# Variants of a minibinder against isochorismate synthase

The starting design is a 67-residue minibinder that sits against a gammaproteobacterial isochorismate synthase, pairing one of its strands with a strand of the target.

Target sequence: MEIELAQEIDCQEIINNLRLQNAGGYHFSLPLPDGSILLGASPELLIRKHGDLIHSQPLAGSICRHSDIEQDRVHAGQLFDSDKDLREHRMVVDDIQHHLSPHCHYLHVPDAPSLLSTDTMWHLSTSIRGELRQPETSVIQLACLLHPTPALCGTPTAAARRLIAELEPYDRGVFSGIVGWCDANGDGEWAIAIRCGIVRHKSVRFFAGAGIVEGSEPQKEWEEVTGKLGTMLRAFGLQTESV

Starting design: SRLRNKVERAEYLINGESQDVEKLKGNRYPLFLPYLTPGKTYNIKVIYRAKNGRQQIITVRITFPEQ

Predicted structure:
């Protein structure tokens, strides 16, 4: 989605709005080589490292929240009962466990996912924690070991593959990219570059995960995309309408 | 050993091309990997430089899997 505003976009104002709306998220605002600004609030921790301690919190599998309390509980239950979402989540957790286990003295992987909520979404969540065999292993090495997860590669349909191939290199990189920081000790924190956009002067491009999966309900897919876009649209003072 | 507290600047290279890196509070240097083209290899080099001329280098090689 690309939107042109009447005024030059104040990226500091936008990131401040994102922080207020998403206090638990991973906020970022950084220049790209072409002079545009990548900014966003990702809900998904790829990897955090402090000394020998690591943490990864994949979020794979999601459904929209509902304003009615009873319907919201129904949506949460639907996510927990969704074989599709549970399989997708398991793939990501198993991949992370596979890649991290050789590097750890200890790695705790919960047996089942938990539910995590944002303002707009329910997510399946797994909190993976461990202790590195070699504390000198840098967080960027760990991030590169884990990226991309199966959730980022997905199982695209022909339409999704065509869309990905038609994107500009930067757009495709942001759609599949990671963002984070690393200090001189190799400690840091890396998030999946989602719930973000690229700002250039008066224009902003938002990225929605195209939930184009065979057998998916079109209305549910549209609701999911709308929920994911809602984070950025609200930060810009824009409102999403039902389609 | 204590280079972190003495770091004056950082340089970030992707396939030999220097990237703009602005130091954040807490001596953090934000990085973005904007190009993960399937099948392409990226050589990432982070150079931390201390005021006394000492440096620490982190090098990572990544290849984004093909479908």

Every structure and outcome here reflects a computed view of the interface, not a laboratory measurement.

On the binder's third strand, Leu31 and Leu33 form backbone hydrogen bonds with target Gly180 and Ile178. Between them, binder Phe32 occupies a hydrophobic pocket, while binder Arg28 lies against target Trp181. Binder Tyr48 and Gln56 hydrogen-bond to the target backbone from Cys182 to Ala184, and the fifth strand runs along the target helix bearing Ile140, Gln141 and Cys144. Each variant is made from, and compared with, the best design so far, called the template.

1. Y35F removes the hydroxyl from binder Tyr35, a loop residue that grazes target Gly173. Predicted affinity after Y35F stands level with that of the template, which is retained. The phenylalanine makes the same marginal contact, suggesting that the hydroxyl contributes little here.

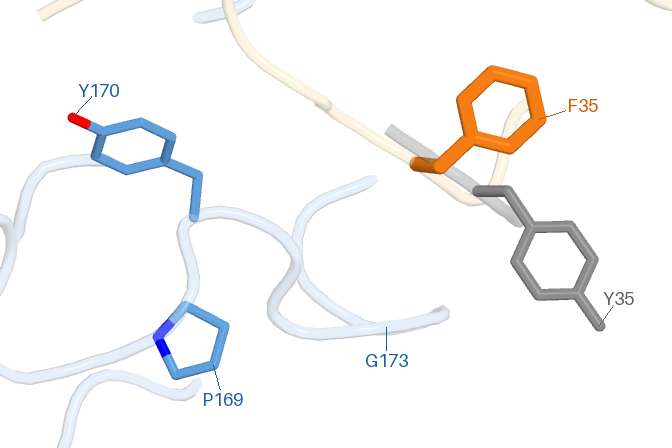
Y35F is shown with the old side chain in gray, the new one in orange, and target Pro169, Tyr170 and Gly173 in blue. Each close-up shows one of several predicted models, with close polar atoms joined by dashes; some don't hold up in repeat predictions, and the text doesn't count them.

2. R4V replaces binder Arg4, a loop residue in slight contact with target Ala184 and Asn185. In this variant, the modelled interaction is preserved, and the template stays. Valine rests against both residues, and binder Ser1 and Tyr35 gain hydrogen bonds to target Asn185 and Gly173, respectively. These added contacts bring no evident advantage.

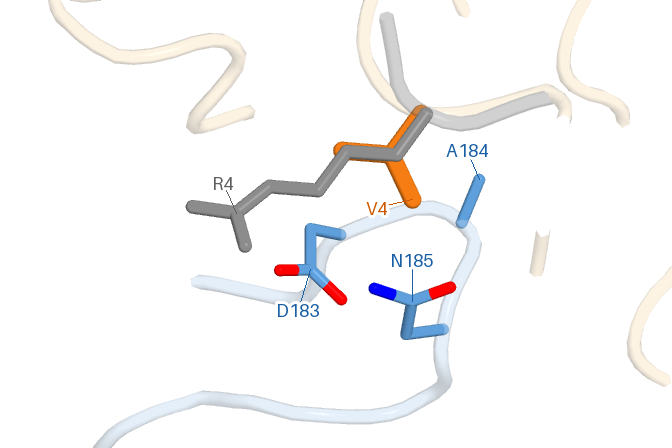
R4V is shown beside target Asp183, Ala184 and Asn185.

3. P34Q exchanges binder Pro34, which only brushes target Gly173, for a more flexible, polar residue. With P34Q included, the binder is expected to track the template closely, and the mutation is set aside. Glutamine settles against target Gly173, while binder Val60 loses contact with target Cys144. The two changes may offset each other.

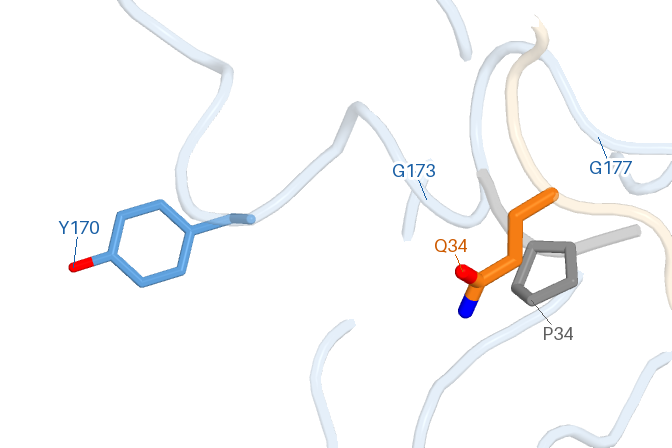
P34Q is shown with target Tyr170, Gly173 and Gly177.

4. L36Q puts an amide in place of binder Leu36, a loop residue with no steady hold on the target. Computed affinity after L36Q matches that of the template, so leucine stays. Glutamine also makes no lasting contact, which probably explains the tolerance.

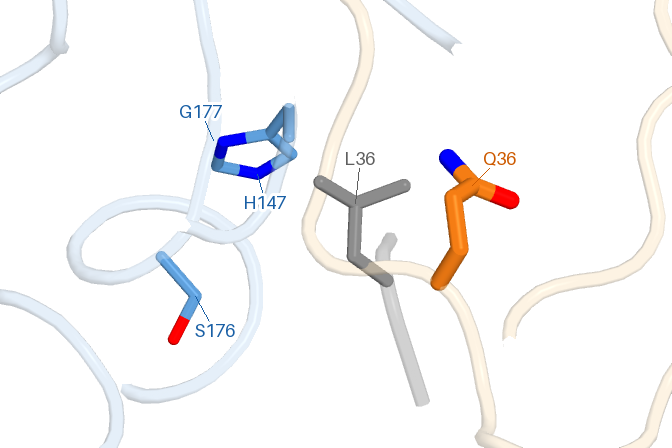
L36Q is shown with target His147, Ser176 and Gly177.

5. Y35E introduces a negative charge at binder Tyr35, which lightly touches target Gly173. In the Y35E variant, the predicted interaction is maintained, and the template is unchanged. Glutamate lies against target Ser176 and hydrogen-bonds to it, while binder Ile58 parts from target Ser138. The new bond may do little more than replace bonds to water.

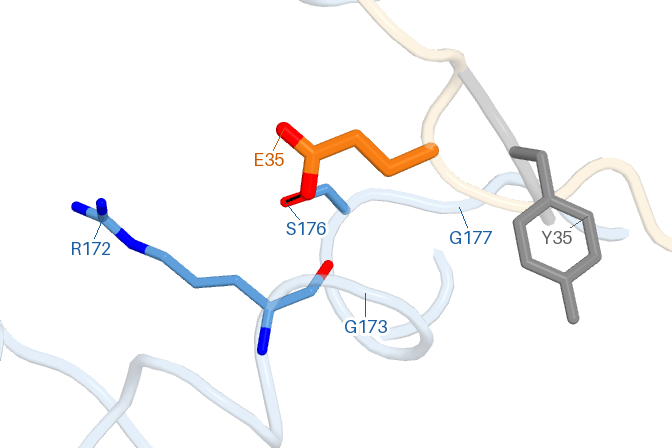
Y35E is shown near target Arg172, Gly173 and Ser176, with the old binder laid onto the new pose.

6. R28P substitutes proline for binder Arg28, the third-strand residue resting on target Trp181. With R28P present, the binder is predicted to underperform the template, and the mutation is dropped. The variant cannot be placed reliably on the target. Losing the long side chain over the indole ring is a plausible cause, and proline may also distort the strand.

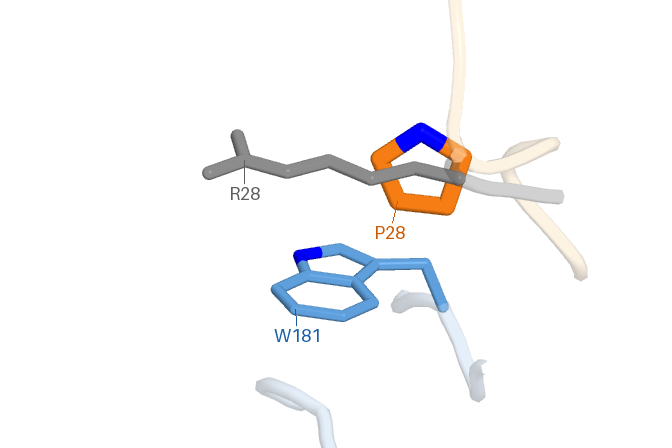
R28P is shown beside target Trp181.

7. S1T adds a methyl group to binder Ser1, which has no persistent target contact. Predicted affinity after S1T stands about level with that of the template, which is kept. The variant's pose is uncertain, however, so its contacts cannot explain the result.

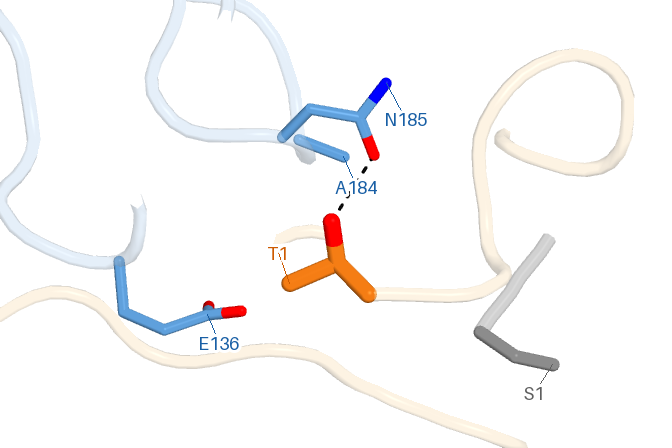
S1T is shown with target Glu136, Ala184 and Asn185.

8. F32R replaces binder Phe32, whose ring sits among target Leu32, Leu38, Val174, Gly177, Ile178, Val179 and Ala193. In the F32R variant, the modelled interaction is weakened, so phenylalanine stays. No dependable pose emerges. The pocket is nonpolar, and burying a charged guanidinium group there without a partner is probably costly.

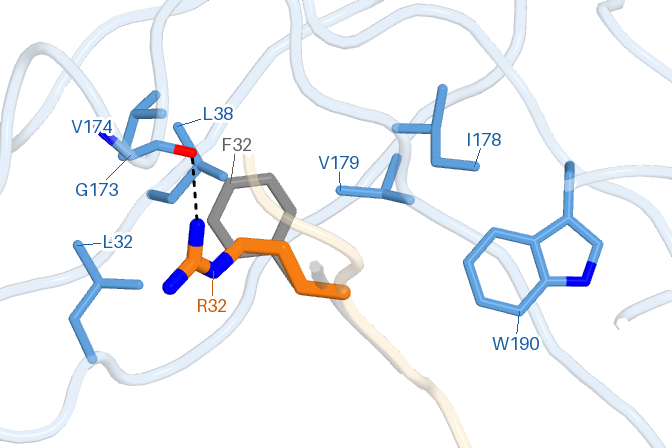
F32R is shown among target Leu32, Leu38, Val174, Ile178 and Val179.

9. L31F+P65A alters binder Leu31, which pairs with the backbone of target Gly180 and touches target Trp190, and binder Pro65, which has no steady contact. With both included, the binder is expected to perform much like the template, and neither is carried forward. Phenylalanine keeps the old contacts and adds target Cys182. Binder Ser1 and Tyr29 gain backbone bonds to target Ala184 and Cys182, and binder Pro30 meets target Leu30, but binder Val60 leaves target Ile140. The site appears to have room for a ring without needing one.

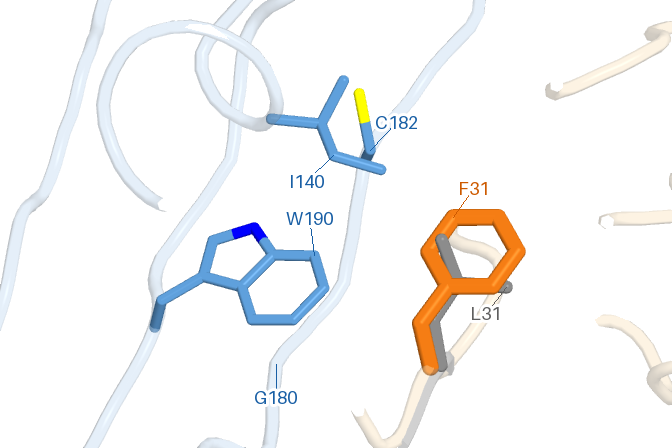
L31F is shown with target Ile140, Gly180, Cys182 and Trp190.

10. T37E places a longer, acidic side chain at binder Thr37, a loop residue without a regular target partner. Predicted affinity after T37E stands above that of the template, and this variant becomes the new template. Glutamate forms a salt bridge with target Arg172, while binder Tyr35 gains contacts with target Cys153 and Gly173, including a backbone bond to the latter. The charge pair probably anchors the loop, outweighing the contacts lost by binder Leu33, Tyr48 and Gln56 with target Trp190, Asp183 and Ala184, respectively.

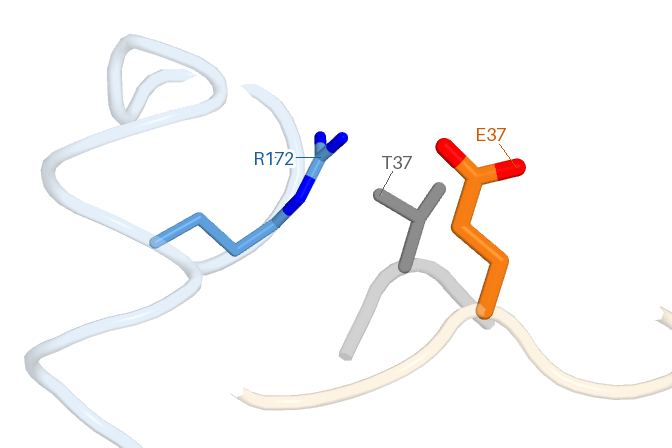
T37E is shown beside target Arg172.

11. R28L+V46Y changes binder Arg28, lying on target Trp181, and binder Val46, which meets target Ile140 from the fourth strand. In this variant, the computed interaction is greatly weakened, and both mutations are discarded. There is no trustworthy pose. Leucine may be a poor substitute for arginine against the indole, and tyrosine may fit badly beside the target helix, but their effects cannot be separated.

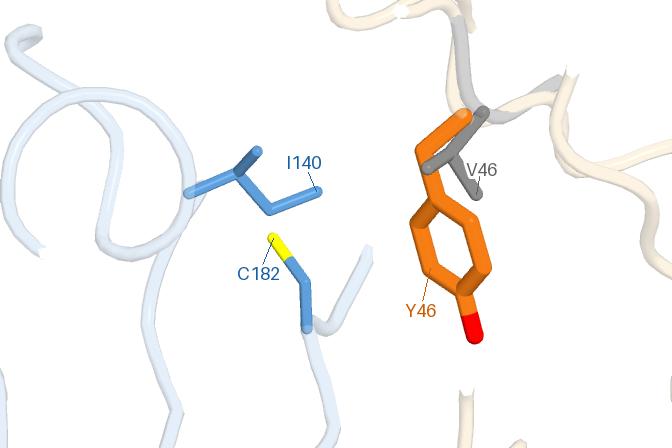
V46Y is shown with target Ile140 and Cys182.

12. R2Y swaps binder Arg2, which just reaches target Asn185, for an uncharged aromatic residue. With R2Y included, the binder is predicted to outbind the template, and the mutation is carried forward alongside T37E. Tyrosine has no stable target contact, and binder Tyr35 loses touch with target Cys153. The contacts do not explain the gain.

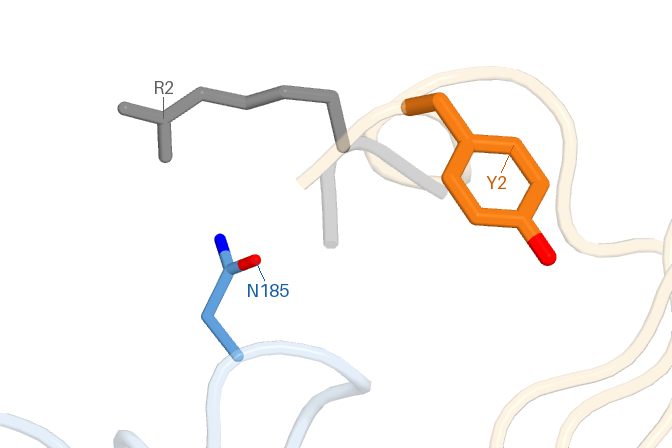
R2Y is shown beside target Asn185.

13. R28L+V46S again replaces binder Arg28 over target Trp181, and puts a small polar residue at binder Val46, now only skimming target Ile140. Modelled affinity after R28L+V46S stands far below that of the template, which is retained. The pose is again unresolved. Since every variant lacking binder Arg28 fares worse, its loss is a likely common cause, although neither double mutant excludes a need for binder Val46.

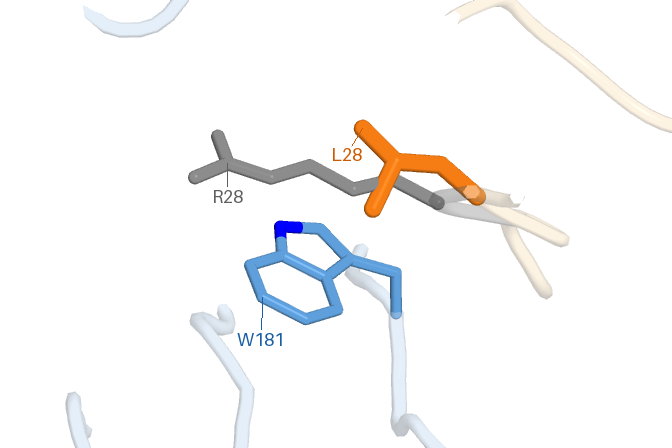
R28L is shown beside target Trp181.

14. Q56V shortens binder Gln56, a fifth-strand residue that in the current template again hydrogen-bonds to the backbone of target Ala184. In the Q56V variant, the predicted interaction is weakened, so glutamine stays. Valine scarcely reaches the alanine, and its side chain cannot form a hydrogen bond, which probably accounts for the decline.

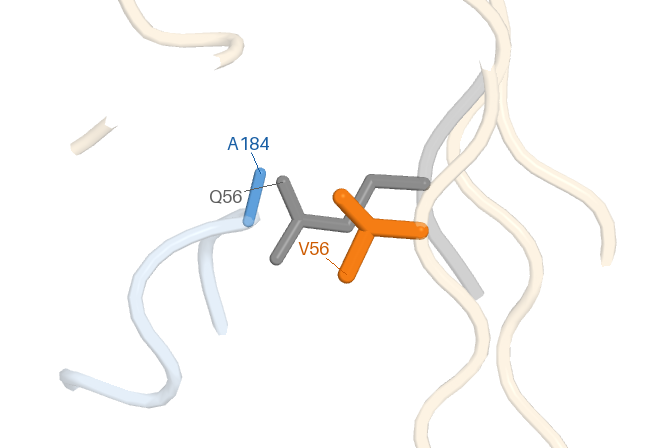
Q56V is shown beside target Ala184.

15. F64K puts a flexible, positively charged side chain at binder Phe64, which rests on target Pro148 from the fifth strand. With F64K included, the binder is expected to outbind the template by a wide margin, and the mutation is adopted. Lysine hydrogen-bonds to the backbone of target Cys144, Leu145 and His147, where a helix gives way to a loop. Carbonyl oxygens are left exposed at a helix's C-terminal end, so the ammonium group probably acts as a cap. Binder Pro30 also meets target Leu30, the backbone of binder Pro34 bonds to target His147, and binder Tyr35 shifts its packing from target Gly173 to Pro148.

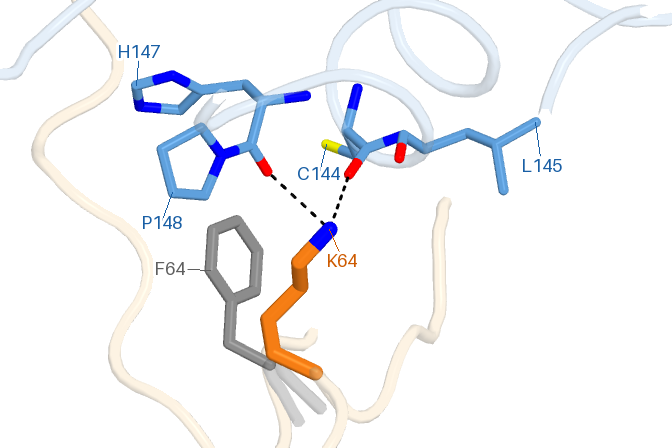
F64K is shown with target Cys144, Leu145, His147 and Pro148.

16. D20P+P30G changes binder Asp20, a loop residue grazing target Pro31, and binder Pro30, a third-strand residue against target Leu30. Computed affinity after D20P+P30G stands above that of the template, and both mutations are kept. The new proline nestles against target Pro31, Leu32 and Pro33, whereas the glycine only brushes target Leu30, Gly180 and Trp181. Binder Glu22 and Leu24 now reach target Leu30 and Trp181, and binder Tyr29 gains a backbone bond to target Cys182. Proline may suit the nonpolar patch while glycine lets the strand pairing extend, but neither is tested alone.

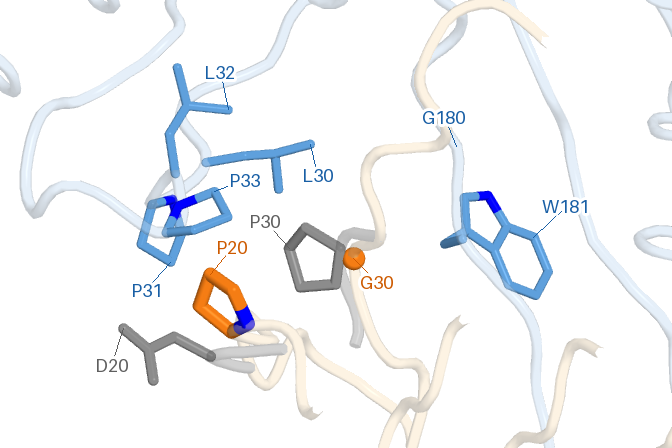
D20P+P30G is shown with target Leu30, Pro31, Leu32, Pro33, Gly180 and Trp181.

17. L33Y enlarges binder Leu33, which bonds to the backbone of target Ile178 and lies against both that residue and target Trp190. In the L33Y variant, the modelled interaction is weakened, and leucine is retained. Tyrosine keeps those contacts and adds target Cys144, but binder Phe32 loses target Ile178, and binder Pro34 and Leu36 both lose target His147. The bulkier ring seems to displace its neighbours.

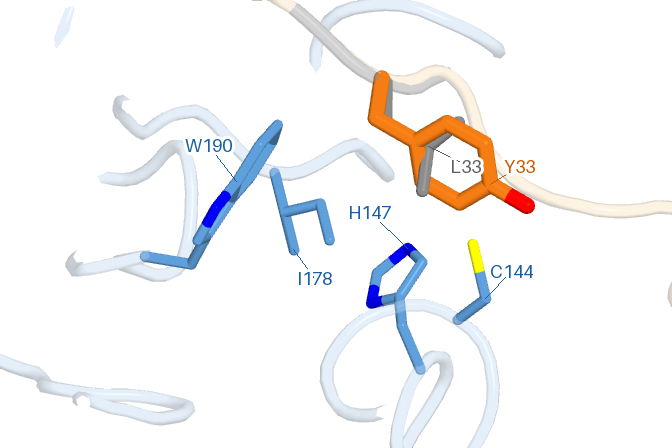
L33Y is shown with target Cys144, His147, Ile178 and Trp190.

The best design overall is variant 16, which carries R2Y+D20P+P30G+T37E+F64K. Its predicted binding ranks far above that of the starting design, and its interface is modelled with confidence.

Final design: SYLRNKVERAEYLINGESQPVEKLKGNRYGLFLPYLEPGKTYNIKVIYRAKNGRQQIITVRITKPEQ

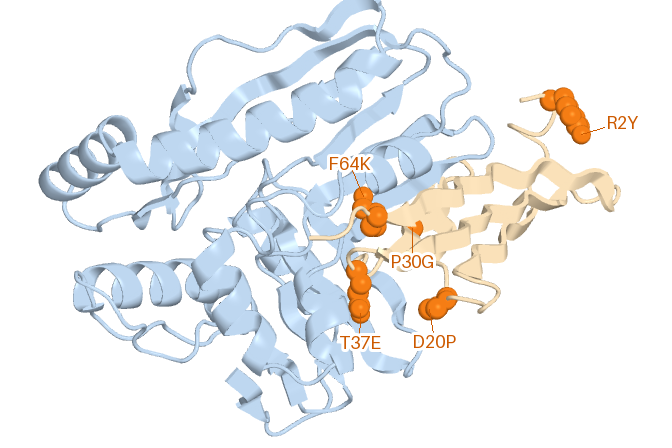
The final complex is shown with the target in pale blue, the binder in pale orange, and the side chains that differ from the start as orange spheres.

The predictions favor a binder that pairs a strand with the target, joining the backbones of binder positions 29, 31 and 33 to target Cys182, Gly180 and Ile178. Along that binder strand, they favor phenylalanine at 32 for the hydrophobic pocket, leucine at 33 against target Trp190, and arginine at 28 over target Trp181. Binder position 31 appears to accept either leucine or phenylalanine. Binder Val60 and Ile62 cover the target helix and binder Tyr48 bonds to the target backbone, although none of these three is varied.

Around this core, the preferred binder side chains meet specific polar partners: lysine at 64 for the helix end near target Cys144, glutamate at 37 for target Arg172, and glutamine at 56 for the backbone of target Ala184. Binder Pro20 and Gly30 are favored as a pair, and binder Tyr2 for no visible reason. The substitutions tried at binder positions 1, 4, 34, 35, 36 and 65 make little predicted difference. The predictions argue against placing a charge in the pocket, replacing binder Arg28, crowding binder position 33 with tyrosine, or removing the hydrogen-bonding side chain at binder position 56.